The binder covered a largely helical surface of a copper oxidase from Micrococcaceae, bordered by short stretches of strand and loop. Small nonpolar side chains of alanine, valine and proline made up much of this surface, with aspartates, serines and a glutamine among them.

Target sequence: MAWWWETEHAGFRLGFTSRAQGNLALHVGEGNDAAANRARLAARLGLATGQLRFLNQVHSAEVVDASEADPVTVHTGDAWISPDGSHPLAIMVADCLPVLLTAQRADGTPLTAAAHAGRPGLIAGILENTVAQLRRYSAVEITAWIGPGACGDCYEVPQKMHDELTGDRPALSSTTRWGTPALDLRAQAAVVLQAAGVAVVDVPGCTIEAPQLFSHRRSQRTGEPEGRLAGIITPVG

Starting nanobody: QVQLVETGGGLVQPGGSLRLSCTASGFTFDPYLMTWYRQAPGKQRELVAVIKASNGSTNYTDSVRGRFTISRDNTKNMVYLQMNSLKPEDTAVYYCNVLSAFSWGQGTQVTVSS

Predicted starting complex, target first:
């Protein structure tokens, strides 16, 4: 009920959780609660425990194909694809961008994906790789929802990092509200998807500023308990 | 469907100026950002300039910074690219875009030659 945002599109439920669903990361904070929170979330989606698929996310550009992934193994990667749209998919974040994708083939058959786009993964091409995998499965129309993450007004970085990363990425360059160098991961993700022919829906929200959302940076600064929220895409059942 | 129409291209001498215009229609909400890209013969399309809807801030690729200015007029659903001090390297087809579009417009040709 108290999700940050949710919608139905093309036969799929898409959403971004909030603190109301609790921490979803097994290795962050008080890990025992995460397993219970995941089970409760799956039940509310009409899914069996473990049916909602999570990854061991490492900020890479690696895409995992859910149709080929052993369901009992924890796979390492930073995006899922579901070539027939049948797999419930989850990506966890707390400042990095969660991106959910729906697609269809020329005959209207569906595909879905979910990607974790933090600074390293975004620069390394996680979104490009996710879209390319959908295209390899004959996707022709792709829509992406960019969910809450660290915003360009808050995501301060060292001047050297800013200069190295933004020279050929004008959309990535930003300045914090207090006048220091920043990166706008949301704007860069949007431009990357646009260049790949993907229609983009912006689902606004700054994880650093919004108390309803988990933020790694806010946790480190204030000492509040760590947690992760998820972007979720699943068939409507 | 979002429709994009670029105009204002032409032939100009080095050092000259052009103003490109883009009409974007068919979207239901002002997009988070609007963009100009260009594609030179035999090259991939590259991002040239962006403007954010929220605060009007702009950014440019290094090769055009200080020479090109992106702007928008929300009352007319128009995006502009003012191009000054044009160089032969700026020769390309120029395209505008908005986030909700699945496809590109036809673009407008800019040719900078003596």

All structures and binding outcomes here were computational estimates, and none was measured. Numbering runs sequentially along each chain rather than by an antibody scheme, and every residue cited above 114 belongs to the target.

In the starting model, the binder's Y32 (CDR1) and K52 (CDR2) engaged the target's D184, while L33 rested on A187. N59 lay against P170, T35 and Y37 hydrogen-bonded to Q194, and L99 in CDR3 covered A190 and V200. Each trial modified the incumbent, meaning the best design up to that point.

## Trial 1: N59L

N59L, in CDR2, scored far below the starting design. The asparagine had hydrogen-bonded to the target backbone at P170 and S173. Leucine's side chain cannot make such bonds, which may explain the drop, although the variant could not be placed with confidence.

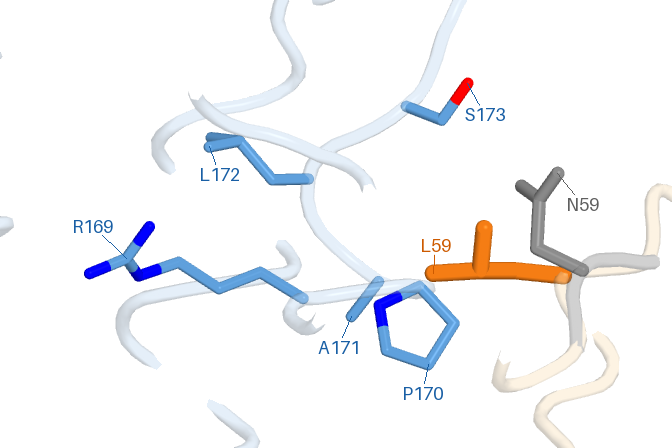
N59L laid onto the earlier pose, with the old side chain gray, the new one orange and target residues including P170 and S173 blue. These views use one predicted model apiece and draw its polar contacts as dashes; the discussion ignores those that don't recur across predictions.

## Trial 2: F29S, T35M, A53S, L99F

Together, F29S, T35M, A53S and L99F scored above the starting design and became the incumbent. F99 kept leucine's packing against A190 and V200 and also reached I146, R186 and D202. M35 gave up threonine's hydrogen bond to Q194, while positions 29 and 53 had no lasting target contact. The ring's broader coverage was a plausible source of the gain, but no substitution was tested alone.

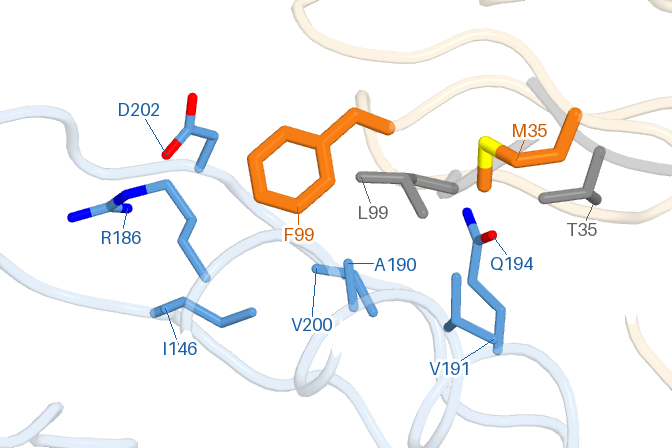
L99F and T35M with target residues including I146, A190, Q194 and V200.

## Trial 3: F102H

F102H scored about level with the incumbent and was not kept. This CDR3 phenylalanine had only grazed the target's A199. Histidine settled more closely against it, a contact that apparently added little.

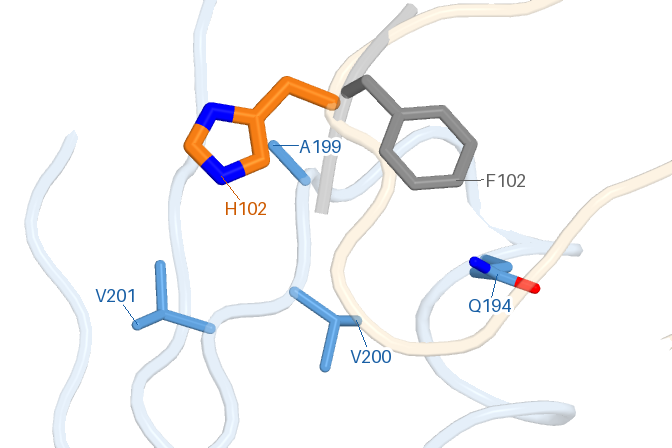
F102H beside the target's Q194, A199 and V200.

## Trial 4: L33R

With L33R, the design scored far below the incumbent. Arginine stayed against A187 and formed a salt bridge with D184, but the binder's K52 lost its own bridge to D184 and paired with D153, and Y32 came off A187. The added charge seemed to compete for an aspartate that already had suitable partners.

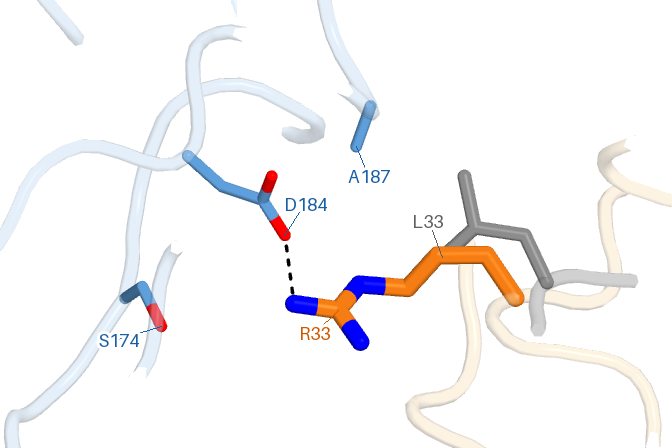
L33R with the target's S174, D184 and A187.

## Trial 5: L33V, V50T, V98E, A101P

The combination of L33V, V50T, V98E and A101P scored far below the incumbent and gave no reliable pose. L33 had rested on A187 and the V98 backbone had bonded to Q194, while V50 and A101 made only glancing contacts. Shortening L33 or distorting CDR3 could have been responsible, but the effects could not be separated.

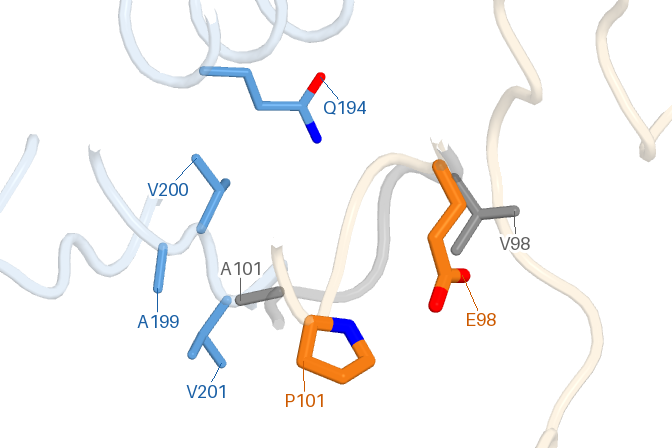
A101P and V98E near the target's Q194, A199 and V200.

## Trial 6: L33F, N97Y, A101S

A variant carrying L33F, N97Y and A101S scored far below the incumbent. L33 and N97 had lain against the target helix at A187 and Q194, and A101 had brushed A199 and V200. Two new aromatic rings may have crowded that helix, though the model was too uncertain to show it.

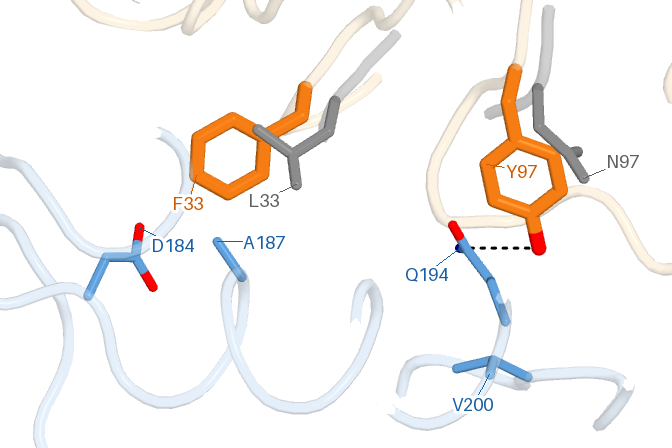
L33F and N97Y with target residues including A187 and Q194.

## Trial 7: S100P

S100P scored above the incumbent and was carried forward. Serine had skimmed Q194 and V200, whereas proline sat against D202. Elsewhere, V50 gained packing with P170, N59 moved its hydrogen bond from the backbone of P170 to that of S173, and Y37 and V98 lost their bonds to Q194. Proline restricts the backbone, so it may have held CDR3 in a favorable shape as well as adding contact.

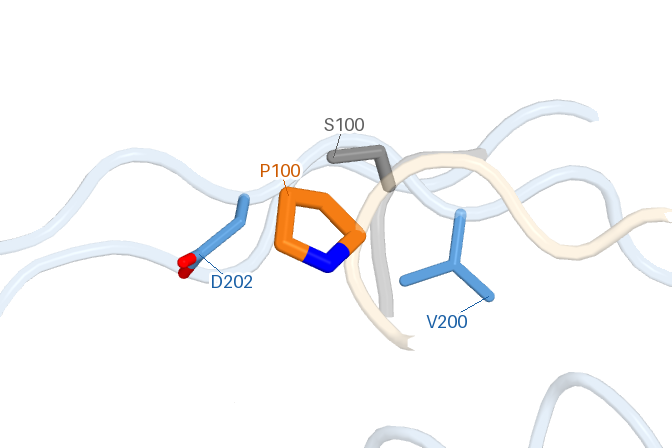
S100P beside the target's V200 and D202.

## Trial 8: L33I

The substitution L33I scored below the incumbent. Isoleucine scarcely reached A187, where leucine had packed, and N59 lost its bond to the S173 backbone. The two side chains are equal in size but branch at different points, suggesting that shape mattered opposite this small alanine.

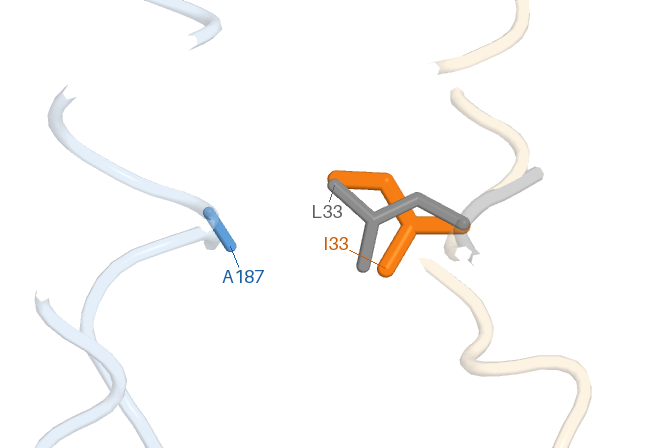
L33I opposite the target's A187.

## Trial 9: Y32H, K52S, N59E, F99L

Combining Y32H, K52S, N59E and F99L gave a design that scored far below the incumbent, with no dependable placement. The substitutions replaced both partners of D184, the asparagine bonded to S173, and the ring covering A190, V200 and D202. Removing a positive charge and adding a negative one probably suited this aspartate-bearing surface poorly, but no single cause was isolated.

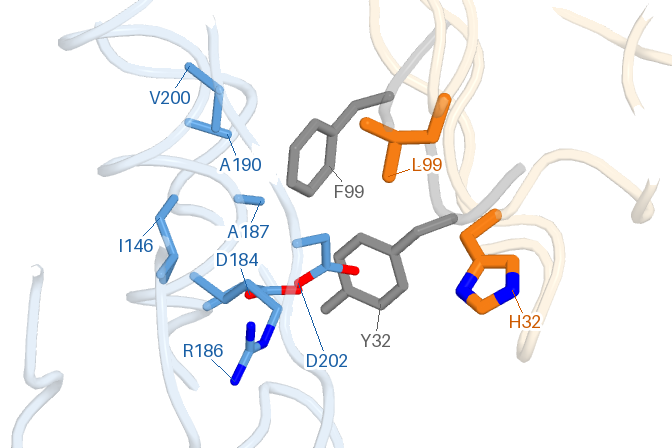
F99L and Y32H laid onto the earlier pose, with target residues including D184, A190 and V200.

## Trial 10: M35K

On its own, M35K scored far below the incumbent. Methionine had made only light contact with the target's V191, and the variant yielded no trustworthy pose. A likely difficulty was burying a charge beside a nonpolar residue, which can be costly even where the original contact is slight.

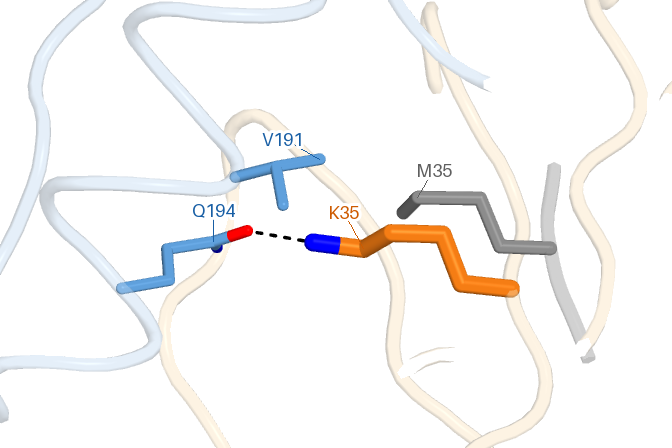
M35K near the target's V191 and Q194.

## Trial 11: V50L, S54T, N59L

Three CDR2 substitutions, V50L, S54T and N59L, scored far below the incumbent and left the pose unresolved. V50 had covered P170 and A171, S54 had grazed D153, and N59 had hydrogen-bonded to S173. N59L had already been damaging alone, so losing the amide may have been enough.

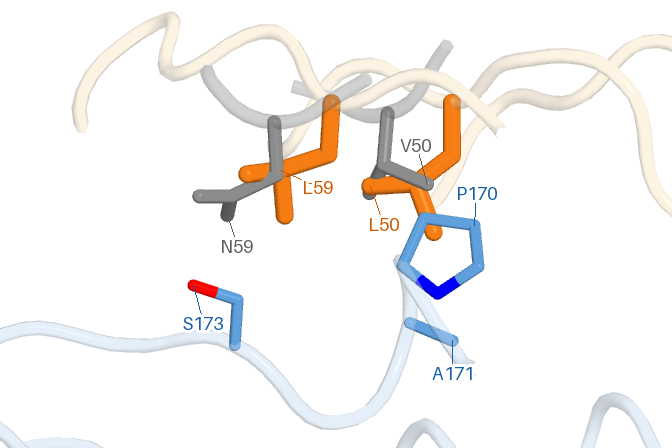
N59L and V50L with the target's P170, A171 and S173.

## Trial 12: V50L, N55I, N59K, F99L

With V50L, N55I, N59K and F99L, the design scored far below the incumbent, and the binder shifted. L50 kept A171 but lost P170, and I55 lacked asparagine's faint contact with D153. K59 still bonded to S173, though no longer to its backbone, and L99 touched the same residues as F99. Y32 and K52 lost packing against D184. Regained bonds to Q194 apparently could not offset the altered fit.

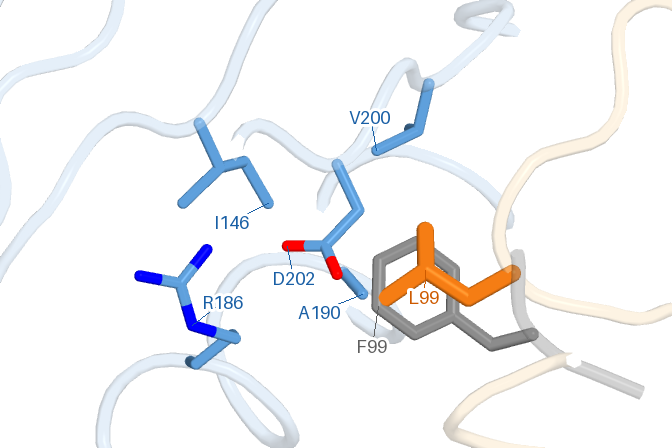
F99L with target residues including A190, V200 and D202.

## Trial 13: Y32F, L33D, F99L

Y32F, L33D and F99L jointly scored far below the incumbent, and no convincing pose emerged. The variant lacked the hydroxyl that had bonded to D184, carried a carboxylate where leucine had met A187, and offered less surface to A190 and V200. Repulsion between the binder's D33 and the target's D184 was one possible contributor.

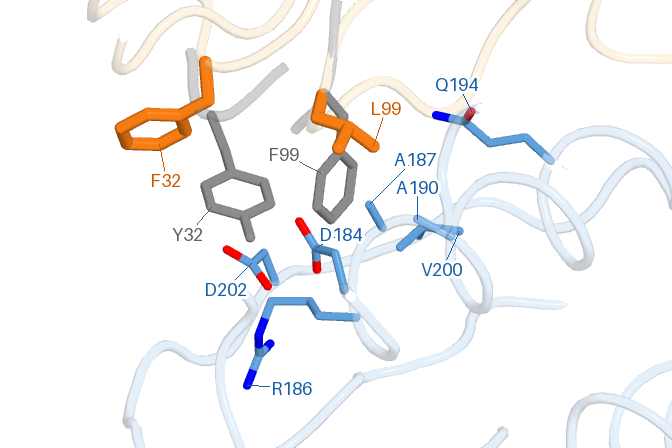
F99L and Y32F with target residues including D184, A187 and V200.

## Trial 14: K52H

K52H scored below the incumbent. Lysine had formed a salt bridge with D184, packed against it and hydrogen-bonded to S174. Histidine made only a hydrogen bond to D184, and F99 lost its packing with V200. A shorter, mostly neutral side chain appeared to replace only part of what lysine supplied.

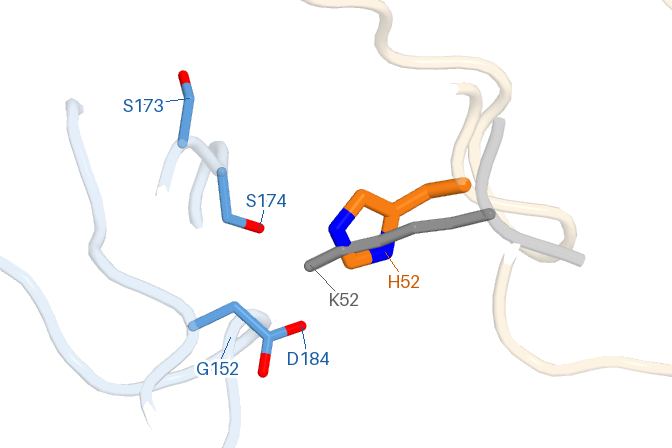
K52H near the target's S173, S174 and D184.

## Trial 15: M34Q, M35T, F102T

The set M34Q, M35T and F102T scored above the incumbent and replaced it. Position 34 still had no steady target contact, and the restored T35 brushed V191 as methionine had. F102 had by then been lying against A190, Q194 and V200, whereas T102 rested on A199. Y37 regained its bond to Q194, while K52 and N59 traded bonds with S174 and S173 for bonds to the backbone of A171 and P170. The gain may have reflected this general resettling and could not be assigned to one substitution.

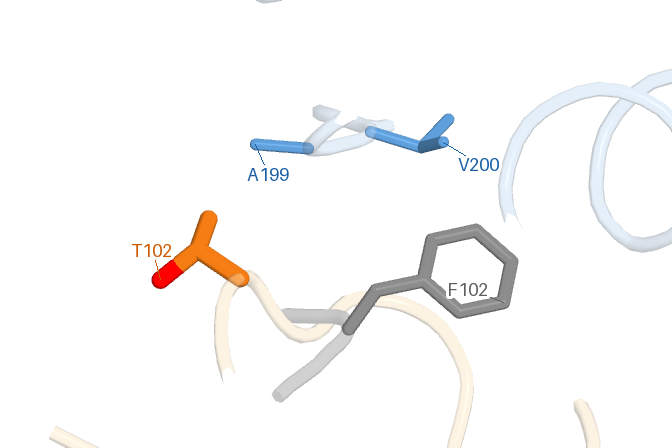
F102T beside the target's A199 and V200, with the old binder laid onto the new pose.

## Trial 16: Y32F, L33Y, A101G

Introduced together, Y32F, L33Y and A101G scored far below the incumbent. F32 left D184 and A187 for D202, Y33 stayed on A187, and G101 gained a backbone bond to Q194. Meanwhile, Y37 and N59 lost their bonds to Q194 and P170. Removing the Y32 hydroxyl plausibly contributed, as might the extra bulk at position 33.

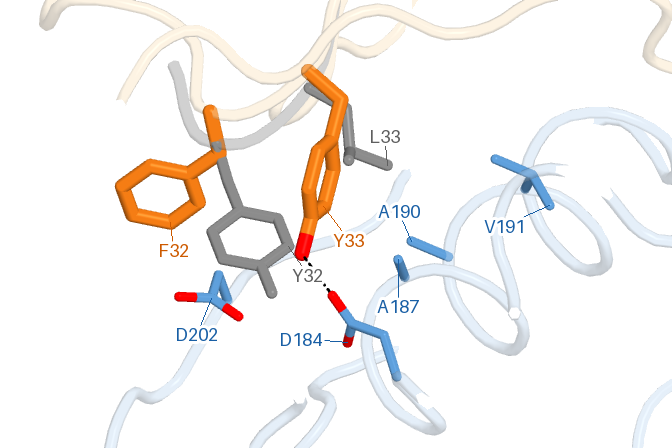
L33Y and Y32F with target residues including D184, A187 and D202.

## Trial 17: A101W

A101W, in CDR3, scored below the incumbent. Alanine had lightly touched Q194, A199 and V200, and tryptophan merely skimmed Q194 and V200. The large ring gained no packing, but the contacts did not clearly explain the decline.

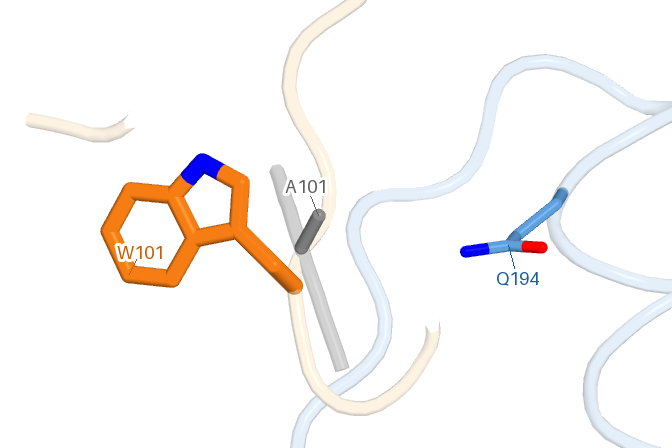
A101W near the target's Q194.

## The best design and what the target favored

The trial 15 design was the best overall and scored far above the start, with a confidently predicted interface. It carried F29S, M34Q, A53S, L99F, S100P and F102T.

Final sequence: QVQLVETGGGLVQPGGSLRLSCTASGFTSDPYLQTWYRQAPGKQRELVAVIKSSNGSTNYTDSVRGRFTISRDNTKNMVYLQMNSLKPEDTAVYYCNVFPATSWGQGTQVTVSS

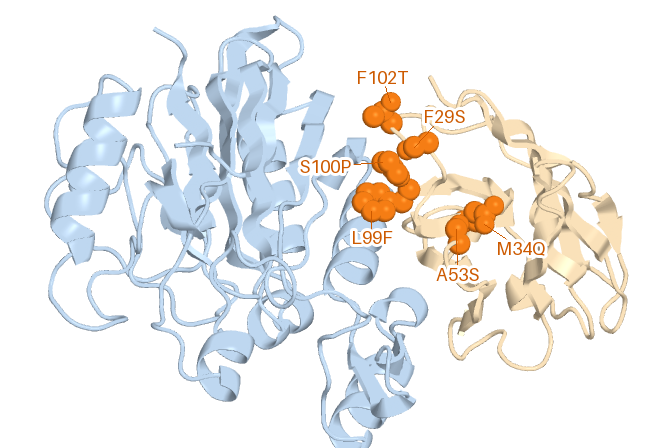
The final complex, with the target pale blue, the binder pale orange and side chains that differ from the start as orange spheres.

The predictions favored a binder that met the target's D184 with a tyrosine hydroxyl at position 32 and a lysine at 52, covered A187 with leucine at 33, and offered an asparagine at 59 to the backbone around P170. Nonpolar L47 and V50 covered P170 itself, while Y37, W104 and the V98 backbone engaged Q194. In CDR3, the preferred arrangement was an aromatic ring at 99 over I146, A190 and V200, proline at 100 against D202, and a small residue at 101. Position 102 was more tolerant.

The same predictions argued against a positive charge at 33 or 35, leucine at 59, histidine at 52 and tryptophan at 101. Every variant that replaced Y32, L33, V50, K52 or N59 scored below its incumbent, although Y32 and V50 were only ever changed alongside other residues.